# Tuning a nanobody against a beta-hydroxyacyl-ACP dehydratase

The target is the beta-hydroxyacyl-ACP dehydratase of Companilactobacillus.

Target sequence: MTTKPENLIPQRYPFEFIDKFVRVEAGVEASAIKLISINEWFFSQDNPNNLIVPRPFVIEMMAQTGVGAILSLHEGENLNVFFGGIRNAMFFKDIVPGDVLNITVKMKKIKGKVGLGSGIVLRNEVVICKADLIFIIEG

Starting nanobody, numbered sequentially along the chain: QVQLVETGGGLVQPGGSLRLSCTASGFSSFLMFRTWYRQAPGKQRELVAVIFILFDYTNYTDSVRGRFTISRDNTKNMVYLQMNSLKPEDTAVYYCNVGRNKSWGQGTQVTVSS

The predicted pose of the binder on its target:
């Protein structure tokens, strides 16, 4: 399923960090694209020569992608999905303006109010970030 | 269910200070970030500050940078906005949020008037 993020996730500007969902398999996996603009809100004005995407935003990109996989499973329900934590986060390469990121989150397990996912961020087929993600489902 | 309660607003003279507080319930201690927004009469809600809880990373809109400080007390699950050198244009209802526009509290009024 290809769709606009606002159709699947509740985050809105300026915290909508997914440009497009490329594939959504309900409760199993979601893939998304994010294009990194020089004008992104999260770039520091205090050091304009150091335009590197802060790591928290990369984690949030994966989290929003995973929320899409979870919420698509519960279409029509009024659920809230929160980011509950990370484990085993690895950052291999810096992300800069002009990069195109491919983000995939595979759901390992959804049990009760807890979802566990595995996130990966690619740039030109090169892994630049991995993390295990914990989601809290309420509603 | 996420519930947000903002407190600490009031009437203050230009140049004064206020400290806003946000209590959030229904959250895990590992939530990604907290935000403050404000809405002046007749205007859209605008982002003021953000704090990322796992990395202790903060950022601010340009009009408040250097005057406002966002912080968190992990033991009380509270988020604060320290507002110094207040100006009349800071007059607004201030809201805390977790980067989602689905659930908003009642906000807390800040009025800066000479």
């Amino acid at each position: 399923m290809t769709t606009k993020p606002e159709n699947l996730i509740p985050q809105r500007y300026p915290f909508e960090f997914i440009d497009k969902f490329v594939r959504v398999e309900a409760g199993v996996e979601a893939s998304a694209i994010k294009l990194i603009s020089i004008n992104e809100w999260f770039f520091s004005q205090d050091n304009p020569n150091n335009l590197i995407v802060p790591r928290p935003f990369v984690i949030e990109m994966m989290a929003q992608t995973g929320v899409g996989a979870i919420l698509s499973l519960h279409e029509g329900e009024n659920l809230n999905v929160f980011f509950g934590g990370i484990r085993n986060a690895m950052f291999f390469k810096d992300i800069v303006p002009g990069d195109v990121l491919n983000i995939t989150v595979k759901m390992k397990k959804i049990k009760g109010k807890v979802g566990l996912g595995s996130g990966i961020v690619l740039r030109n087929e090169v892994v630049i970030c991995k993390a295990d993600l914990i989601f809290i489902i309420e509603g | 269910q996420v519930q947000l309660v903002e407190t600490g607003g009031g009437l203050v003279q230009p140049g004064g200070s206020l400290r806003l507080s946000c209590t959030a319930s229904g959250f895990s201690s590992f939530l990604m970030f907290r935000t403050w927004y404000r809405q002046a009469p007749g205007k859209q809600r605008e982002l003021v500050a953000v704090i990322f809880i796992l990395f202790d990373y903060t950022n601010y809109t340009d009009s408040v940078r250097g005057r406002f400080t966002i912080s968190r007390d992990n033991t009380k699950n509270m988020v604060y906005l320290q507002m110094n050198s207040l100006k009349p244009e800071d007059t607004a209802v201030y809201y805390c949020n977790v980067g989602r526009n689905k659930s908003w509290g009642q906000g807390t009024q800040v009025t800066v008037s000479s």

All structures and outcomes here come from computational prediction, and none is measured.

## 1. G26E + V50S

G26E + V50S underperforms the starting design in silico, so that design remains the template, the best so far. The binder's Gly26 in CDR1 has no steady contact, whereas Val50 in CDR2 rests on target Phe15 and Trp41. The variant cannot be placed reliably on the target. Putting a small polar serine against two aromatic rings is a plausible cause, though losing glycine's flexibility could also matter.

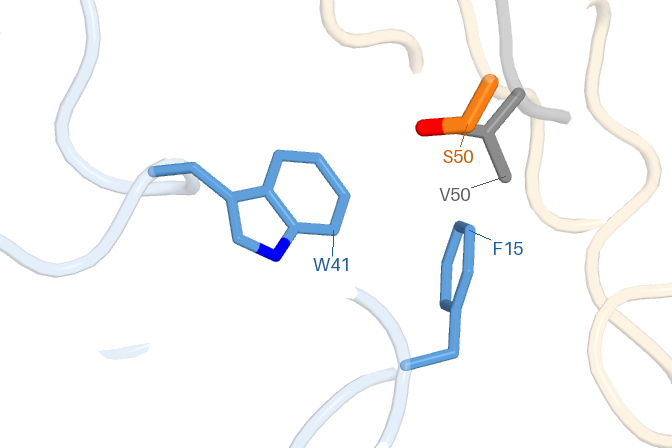
V50S beside target Phe15 and Trp41, with the old side chain gray, the new one orange and target residues blue. Dashes in these pictures mark polar contacts in a single prediction; the text counts only contacts that most of the models share.

## 2. L31K + F33Y + F52W

With L31K + F33Y + F52W, the nanobody underperforms in silico. In the template, Leu31 meets target Phe82, Phe33 meets target Phe15 and Glu60, and Phe52 meets target Pro56 and Phe57. Added charge and bulk may disturb these largely nonpolar contacts, but the variant has no dependable pose to show which substitution is responsible.

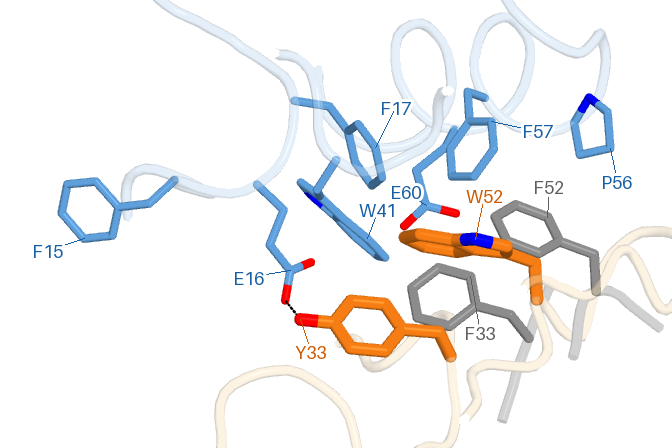
F52W and F33Y near target Phe15, Pro56, Phe57 and Glu60.

## 3. L31A + L54M

L31A + L54M outperforms the template in silico and replaces it. The binder's Leu31 in CDR1 touches target Phe82, and its Leu54 in CDR2 touches target Ile86. Neither replacement holds a steady contact, so the contacts do not explain the gain.

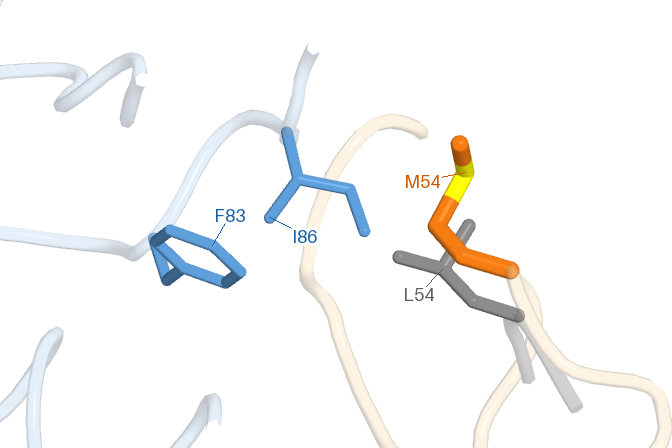
L54M near target Phe83 and Ile86.

## 4. F27M + F33M + K102R

F27M + F33M + K102R outperforms by a wide margin in silico, and all three substitutions carry forward. Where the binder's Phe27 lies on target Phe82, Met27 reaches target Ile136 and Glu138. The backbones of binder residues 27 and 28 both hydrogen-bond to that glutamate, and Ala31 settles onto target Phe82.

Met33 keeps the contacts with target Phe15 and Glu60, while Arg102 in CDR3 only grazes target Asn78. A flexible methionine may let CDR1 seat better, but no substitution is tested alone.

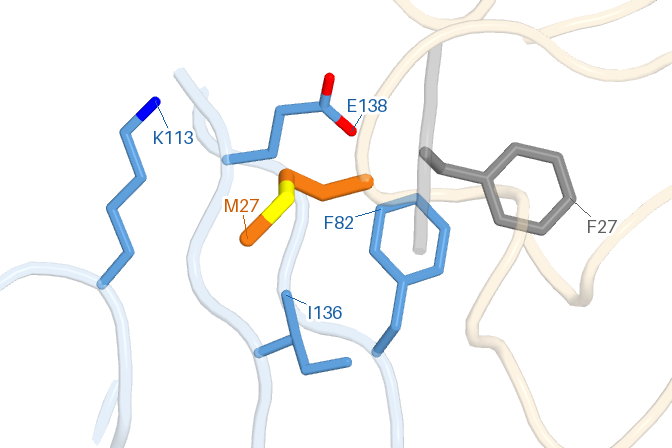
F27M among target Phe82, Lys113, Ile136 and Glu138.

## 5. F52N + G99N

The F52N + G99N variant underperforms severely in silico. The template's Phe52 covers target Pro56, Phe57 and Glu60, while its Gly99 in CDR3 has no stable partner. No reliable pose emerges for the variant. Asparagine probably cannot replace the ring's broad nonpolar face, and it may also constrain CDR3.

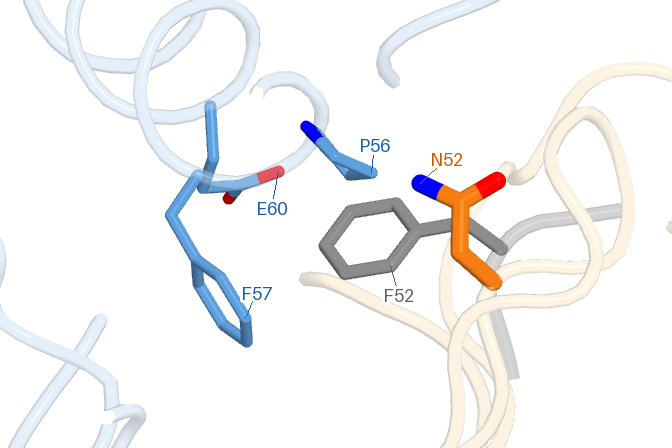
F52N beside target Pro56, Phe57 and Glu60.

## 6. A31K + R100K

A31K + R100K roughly ties in silico, so the template stays. Lys31 gives up alanine's contact with target Phe82 and just brushes target Gly84. In CDR3, Arg100 only skims target Pro10 and Phe82, whereas Lys100 lies against target Tyr13, Gln64 and Val67. The binder's Met27 meanwhile leaves target Ile136 and Glu138, so gains and losses may cancel.

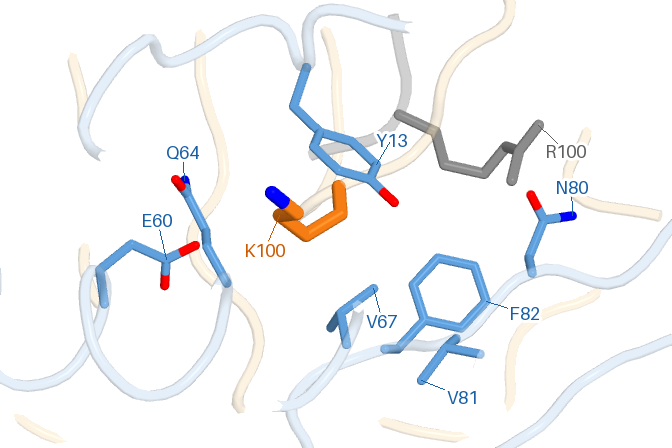
R100K with target Tyr13, Gln64, Val67 and Phe82.

## 7. S28A + R100L

In silico, S28A + R100L outperforms and becomes the new template. Ala28 stays on target Phe82, although the CDR1 backbone bonds to target Glu138 disappear. Leu100 replaces arginine's glancing contacts with packing against target Asn80 and Phe82, and the binder's Met27 also reaches that ring. A more nonpolar enclosure for this phenylalanine may outweigh the lost hydrogen bonds.

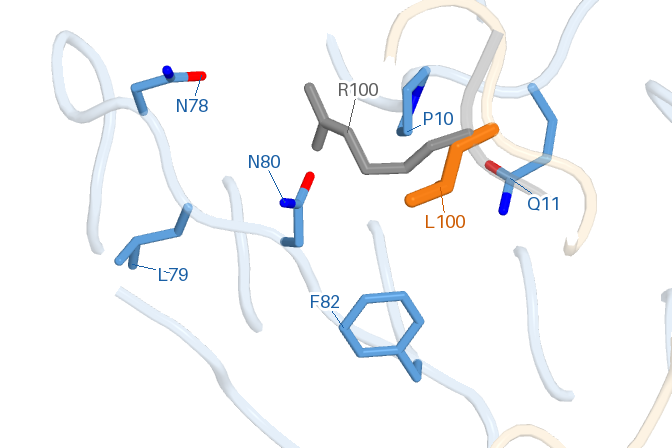
R100L near target Pro10, Asn80 and Phe82.

## 8. F55R + N101S + S103G

F55R + N101S + S103G underperforms heavily in silico. The binder's Phe55 in CDR2 spans target Pro56, Ile59 and Ile86, but Arg55 scarcely reaches the last of these. In CDR3, Ser101 loses the contact with target Arg12, and Gly103 loses a faint one with target Asn80. A charged group suits the hydrophobic patch poorly, though the CDR3 losses may share the blame.

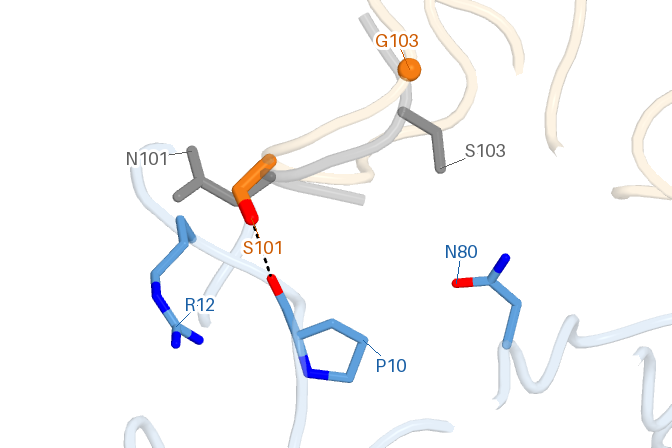
N101S and S103G near target Pro10, Arg12 and Asn80.

## 9. F55L + R102Q

Combining F55L + R102Q gives a variant that underperforms in silico. Leu55 keeps target Pro56 but loses Ile59 and Ile86, suggesting that this patch needs reach as well as hydrophobicity. The template's Arg102 hydrogen-bonds to target Asn80 and the Leu79 backbone, whereas the shorter Gln102 bonds to the backbone of target Pro10. Either change could account for the drop.

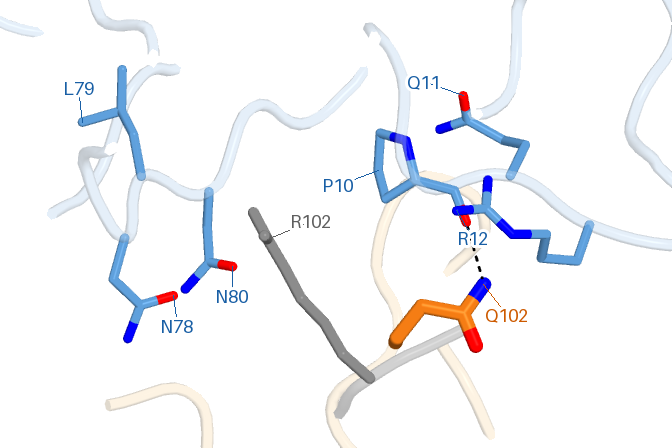
R102Q with target Pro10, Leu79 and Asn80.

## 10. T35I + Y57F

T35I + Y57F underperforms the template in silico. Ile35 in CDR1 still touches target Phe15, and Phe57 in CDR2 keeps tyrosine's contacts with target Pro54, Pro56 and Phe57. Elsewhere, the binder's Val50 loses target Phe15 and its Phe52 loses target Glu60. The larger isoleucine or the missing hydroxyl may unsettle neighbors, but the direct contacts offer no explanation.

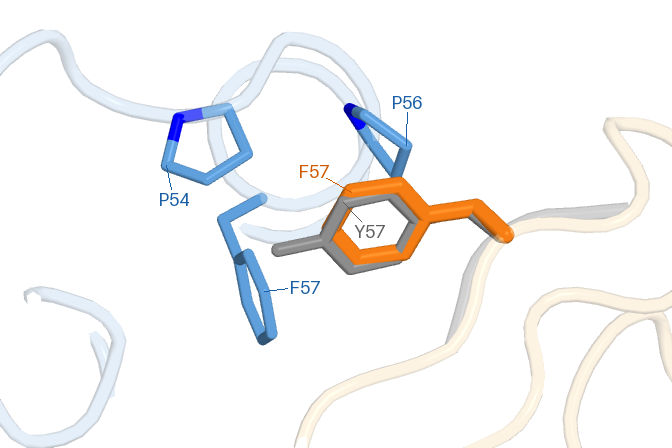
Y57F against target Pro54, Pro56 and Phe57.

## 11. F52Y + Y57M

With F52Y + Y57M, the design underperforms by a large margin in silico. The template's Phe52 and Tyr57 both rest on target Pro56 and Phe57, and the variant has no trustworthy placement. This shared surface may tolerate neither an extra hydroxyl at binder position 52 nor the loss of a ring at 57, though the two effects cannot be separated.

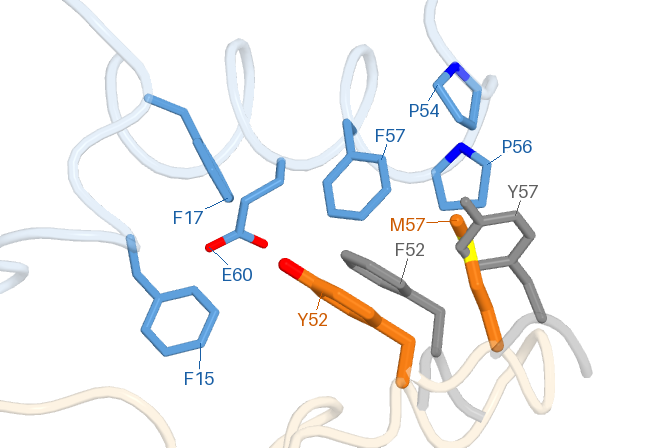
F52Y and Y57M near target Pro54, Pro56, Phe57 and Glu60.

## 12. A31M + M32F

The CDR1 pair A31M + M32F underperforms in silico. Met31 stays on target Phe82. Phe32 retains the backbone hydrogen bond with target Phe83, but trades target Gly84 and Gly85 for Pro56 and Ile59. The binder's Met27 and Ala28 both come off target Phe82, which suggests that the added bulk displaces the loop.

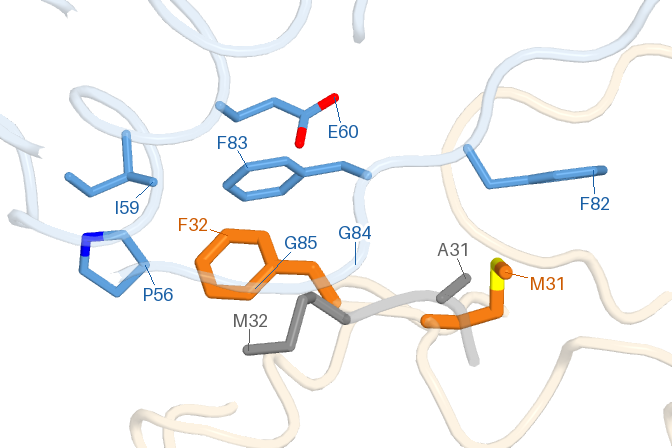
M32F and A31M with target Pro56, Ile59, Phe82 and Phe83.

## 13. A28V + N59D

A28V + N59D underperforms sharply in silico. Val28 still touches target Phe82, but the binder's Val2 leaves that ring and Met32 loses its backbone bond to target Phe83. In CDR2, Asp59 stays on target Trp41 without asparagine's hydrogen bond to the target Phe42 backbone. Aspartate lacks the amide donor and valine may crowd CDR1, so both could contribute.

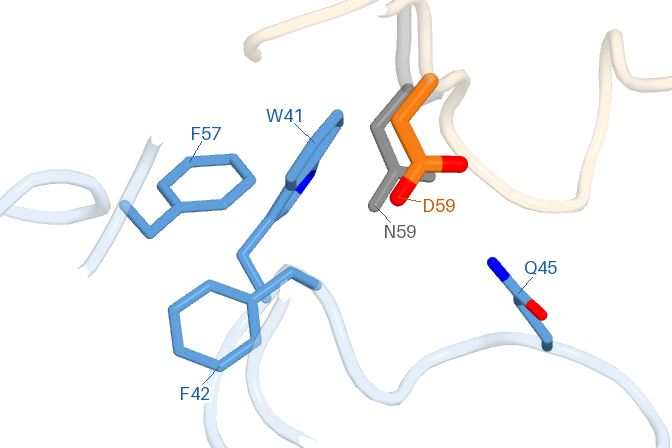
N59D beside target Trp41, Phe42, Gln45 and Phe57.

## 14. A31M + Y57I

In silico, A31M + Y57I greatly underperforms the template. The binder's Ala31 normally sits on target Phe82, and its Tyr57 on target Pro54, Pro56 and Phe57. The variant's pose is too uncertain to give contacts. Branched isoleucine probably replaces a flat ring poorly, though A31M, also present in variant 12, may add to the loss.

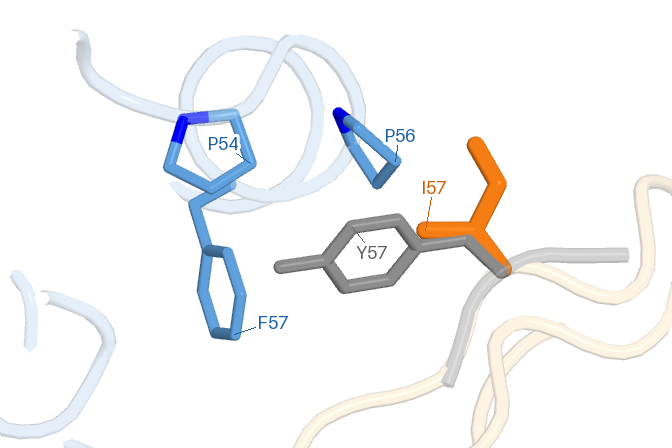
Y57I, laid onto the template's pose, near target Pro54, Pro56 and Phe57.

## 15. M54F + L100Y

M54F + L100Y underperforms by a long way in silico. Phe54 touches target Ile86, as Met54 does in the current template. Tyr100 leaves target Asn80 and Phe82 for Gln11, Glu60, Gln64, Val67 and Phe83, hydrogen-bonding to the glutamate. The binder's Met27 also loses target Phe82, and its Asn59 loses the bond to target Phe42. The new contacts apparently fail to repay those given up.

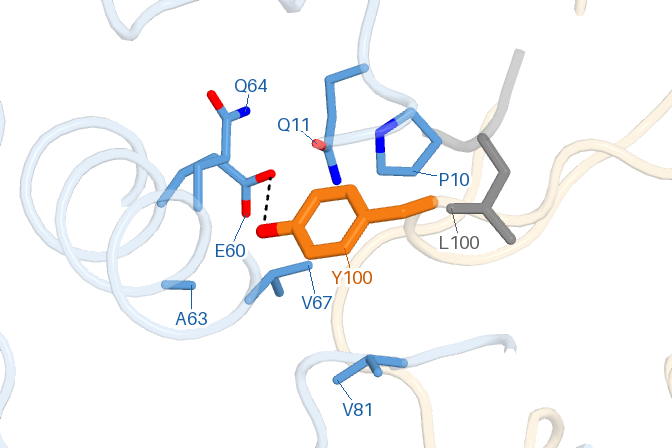
L100Y among target Gln11, Glu60, Gln64 and Val67.

## 16. A31S + T35R + F55Y

A31S + T35R + F55Y comes out about level in silico and is not carried forward. Ser31 keeps target Phe82, and Tyr55 keeps target Pro56, Ile59 and Ile86. Arg35 exchanges threonine's contact with target Phe15 for salt bridges to target Glu16 and Glu60. The pose shifts, and the binder's Met33 and Val50 also lose target Phe15, so lost packing may offset the charge pairing.

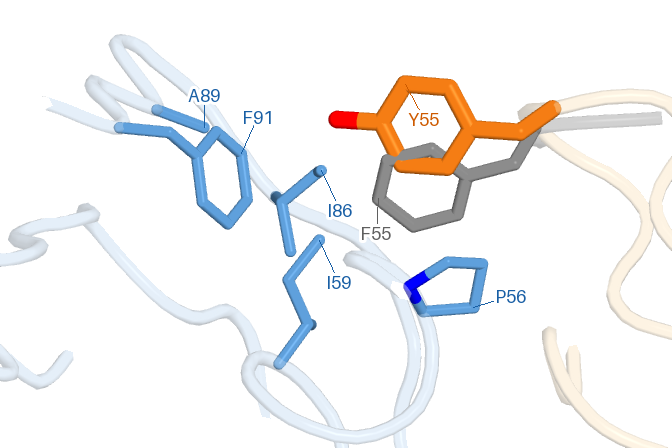
F55Y beside target Pro56, Ile59 and Ile86.

## 17. V50L + Y57F

The V50L + Y57F variant strongly underperforms in silico. Leu50 keeps target Trp41 but swaps target Phe15 for Phe57, while the ring at binder position 57 keeps its partners. The binder's Asn59 loses its bond to target Phe42, and its Thr61 leaves target Trp41. Since Y57F accompanies a smaller drop in variant 10, crowding by leucine is a reasonable suspect.

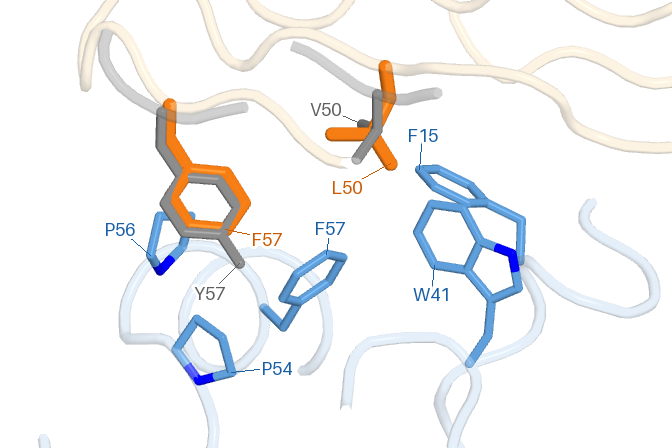
Y57F and V50L with target Phe15, Trp41, Pro54, Pro56 and Phe57.

## 18. A28L + F30I

A28L + F30I underperforms in silico. Both CDR1 positions keep their partners, with Leu28 on target Phe82 and Ile30 on target Ile136. However, the binder's Met27 loses target Phe82 and its Val2 loses target Asn80. As with A28V, a larger side chain may push its neighbors aside.

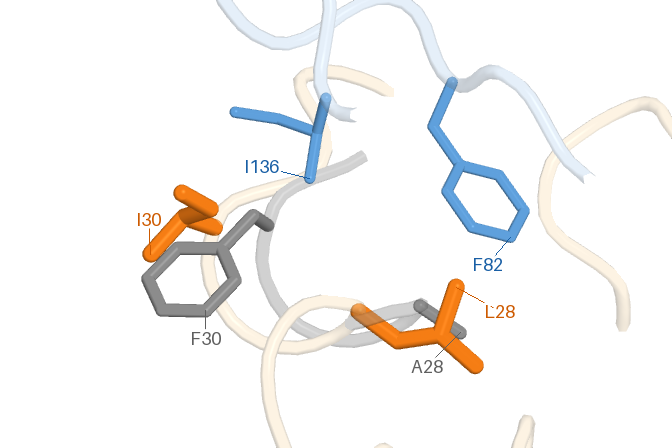
F30I and A28L near target Phe82 and Ile136.

## The resulting design

Variant 7 is the best overall and far outperforms the starting nanobody in silico, with a confidently predicted interface. It carries F27M + S28A + L31A + F33M + L54M + R100L + K102R.

Final sequence: QVQLVETGGGLVQPGGSLRLSCTASGMASFAMMRTWYRQAPGKQRELVAVIFIMFDYTNYTDSVRGRFTISRDNTKNMVYLQMNSLKPEDTAVYYCNVGLNRSWGQGTQVTVSS

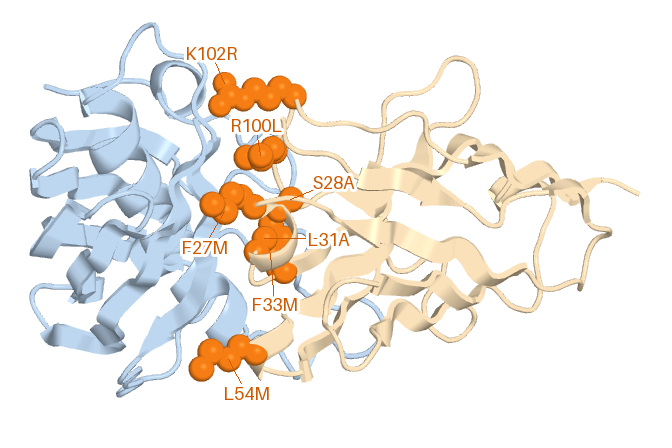
The final complex, with the target pale blue, the binder pale orange and side chains that differ from the start as orange spheres.

## What this target wants from a binder

Every variant combines substitutions, so preferences at single positions are inferences.

Around target Phe82, the predictions favor small or flexible nonpolar side chains: the binder's Met27, Ala28, Ala31 and Leu100. Alongside them, Met32 pairs its backbone with target Phe83, and Arg102 donates hydrogen bonds to target Leu79 and Asn80.

Around target Pro56, they favor aromatic rings in CDR2: Phe52, Tyr57, and phenylalanine or possibly tyrosine at 55. The target's Phe15, Trp41 and Phe42 are suited by the binder's flexible Met33, compact Thr35 and Val50, and the amide donor of Asn59.

The predictions argue against enlarging binder positions 28, 32 or 50, replacing Phe52 or Tyr57, removing the ring at 55, or placing serine at 50 or aspartate at 59. They also show no benefit when position 35 or 100 reaches for new partners at the cost of packing on target Phe15 or Phe82.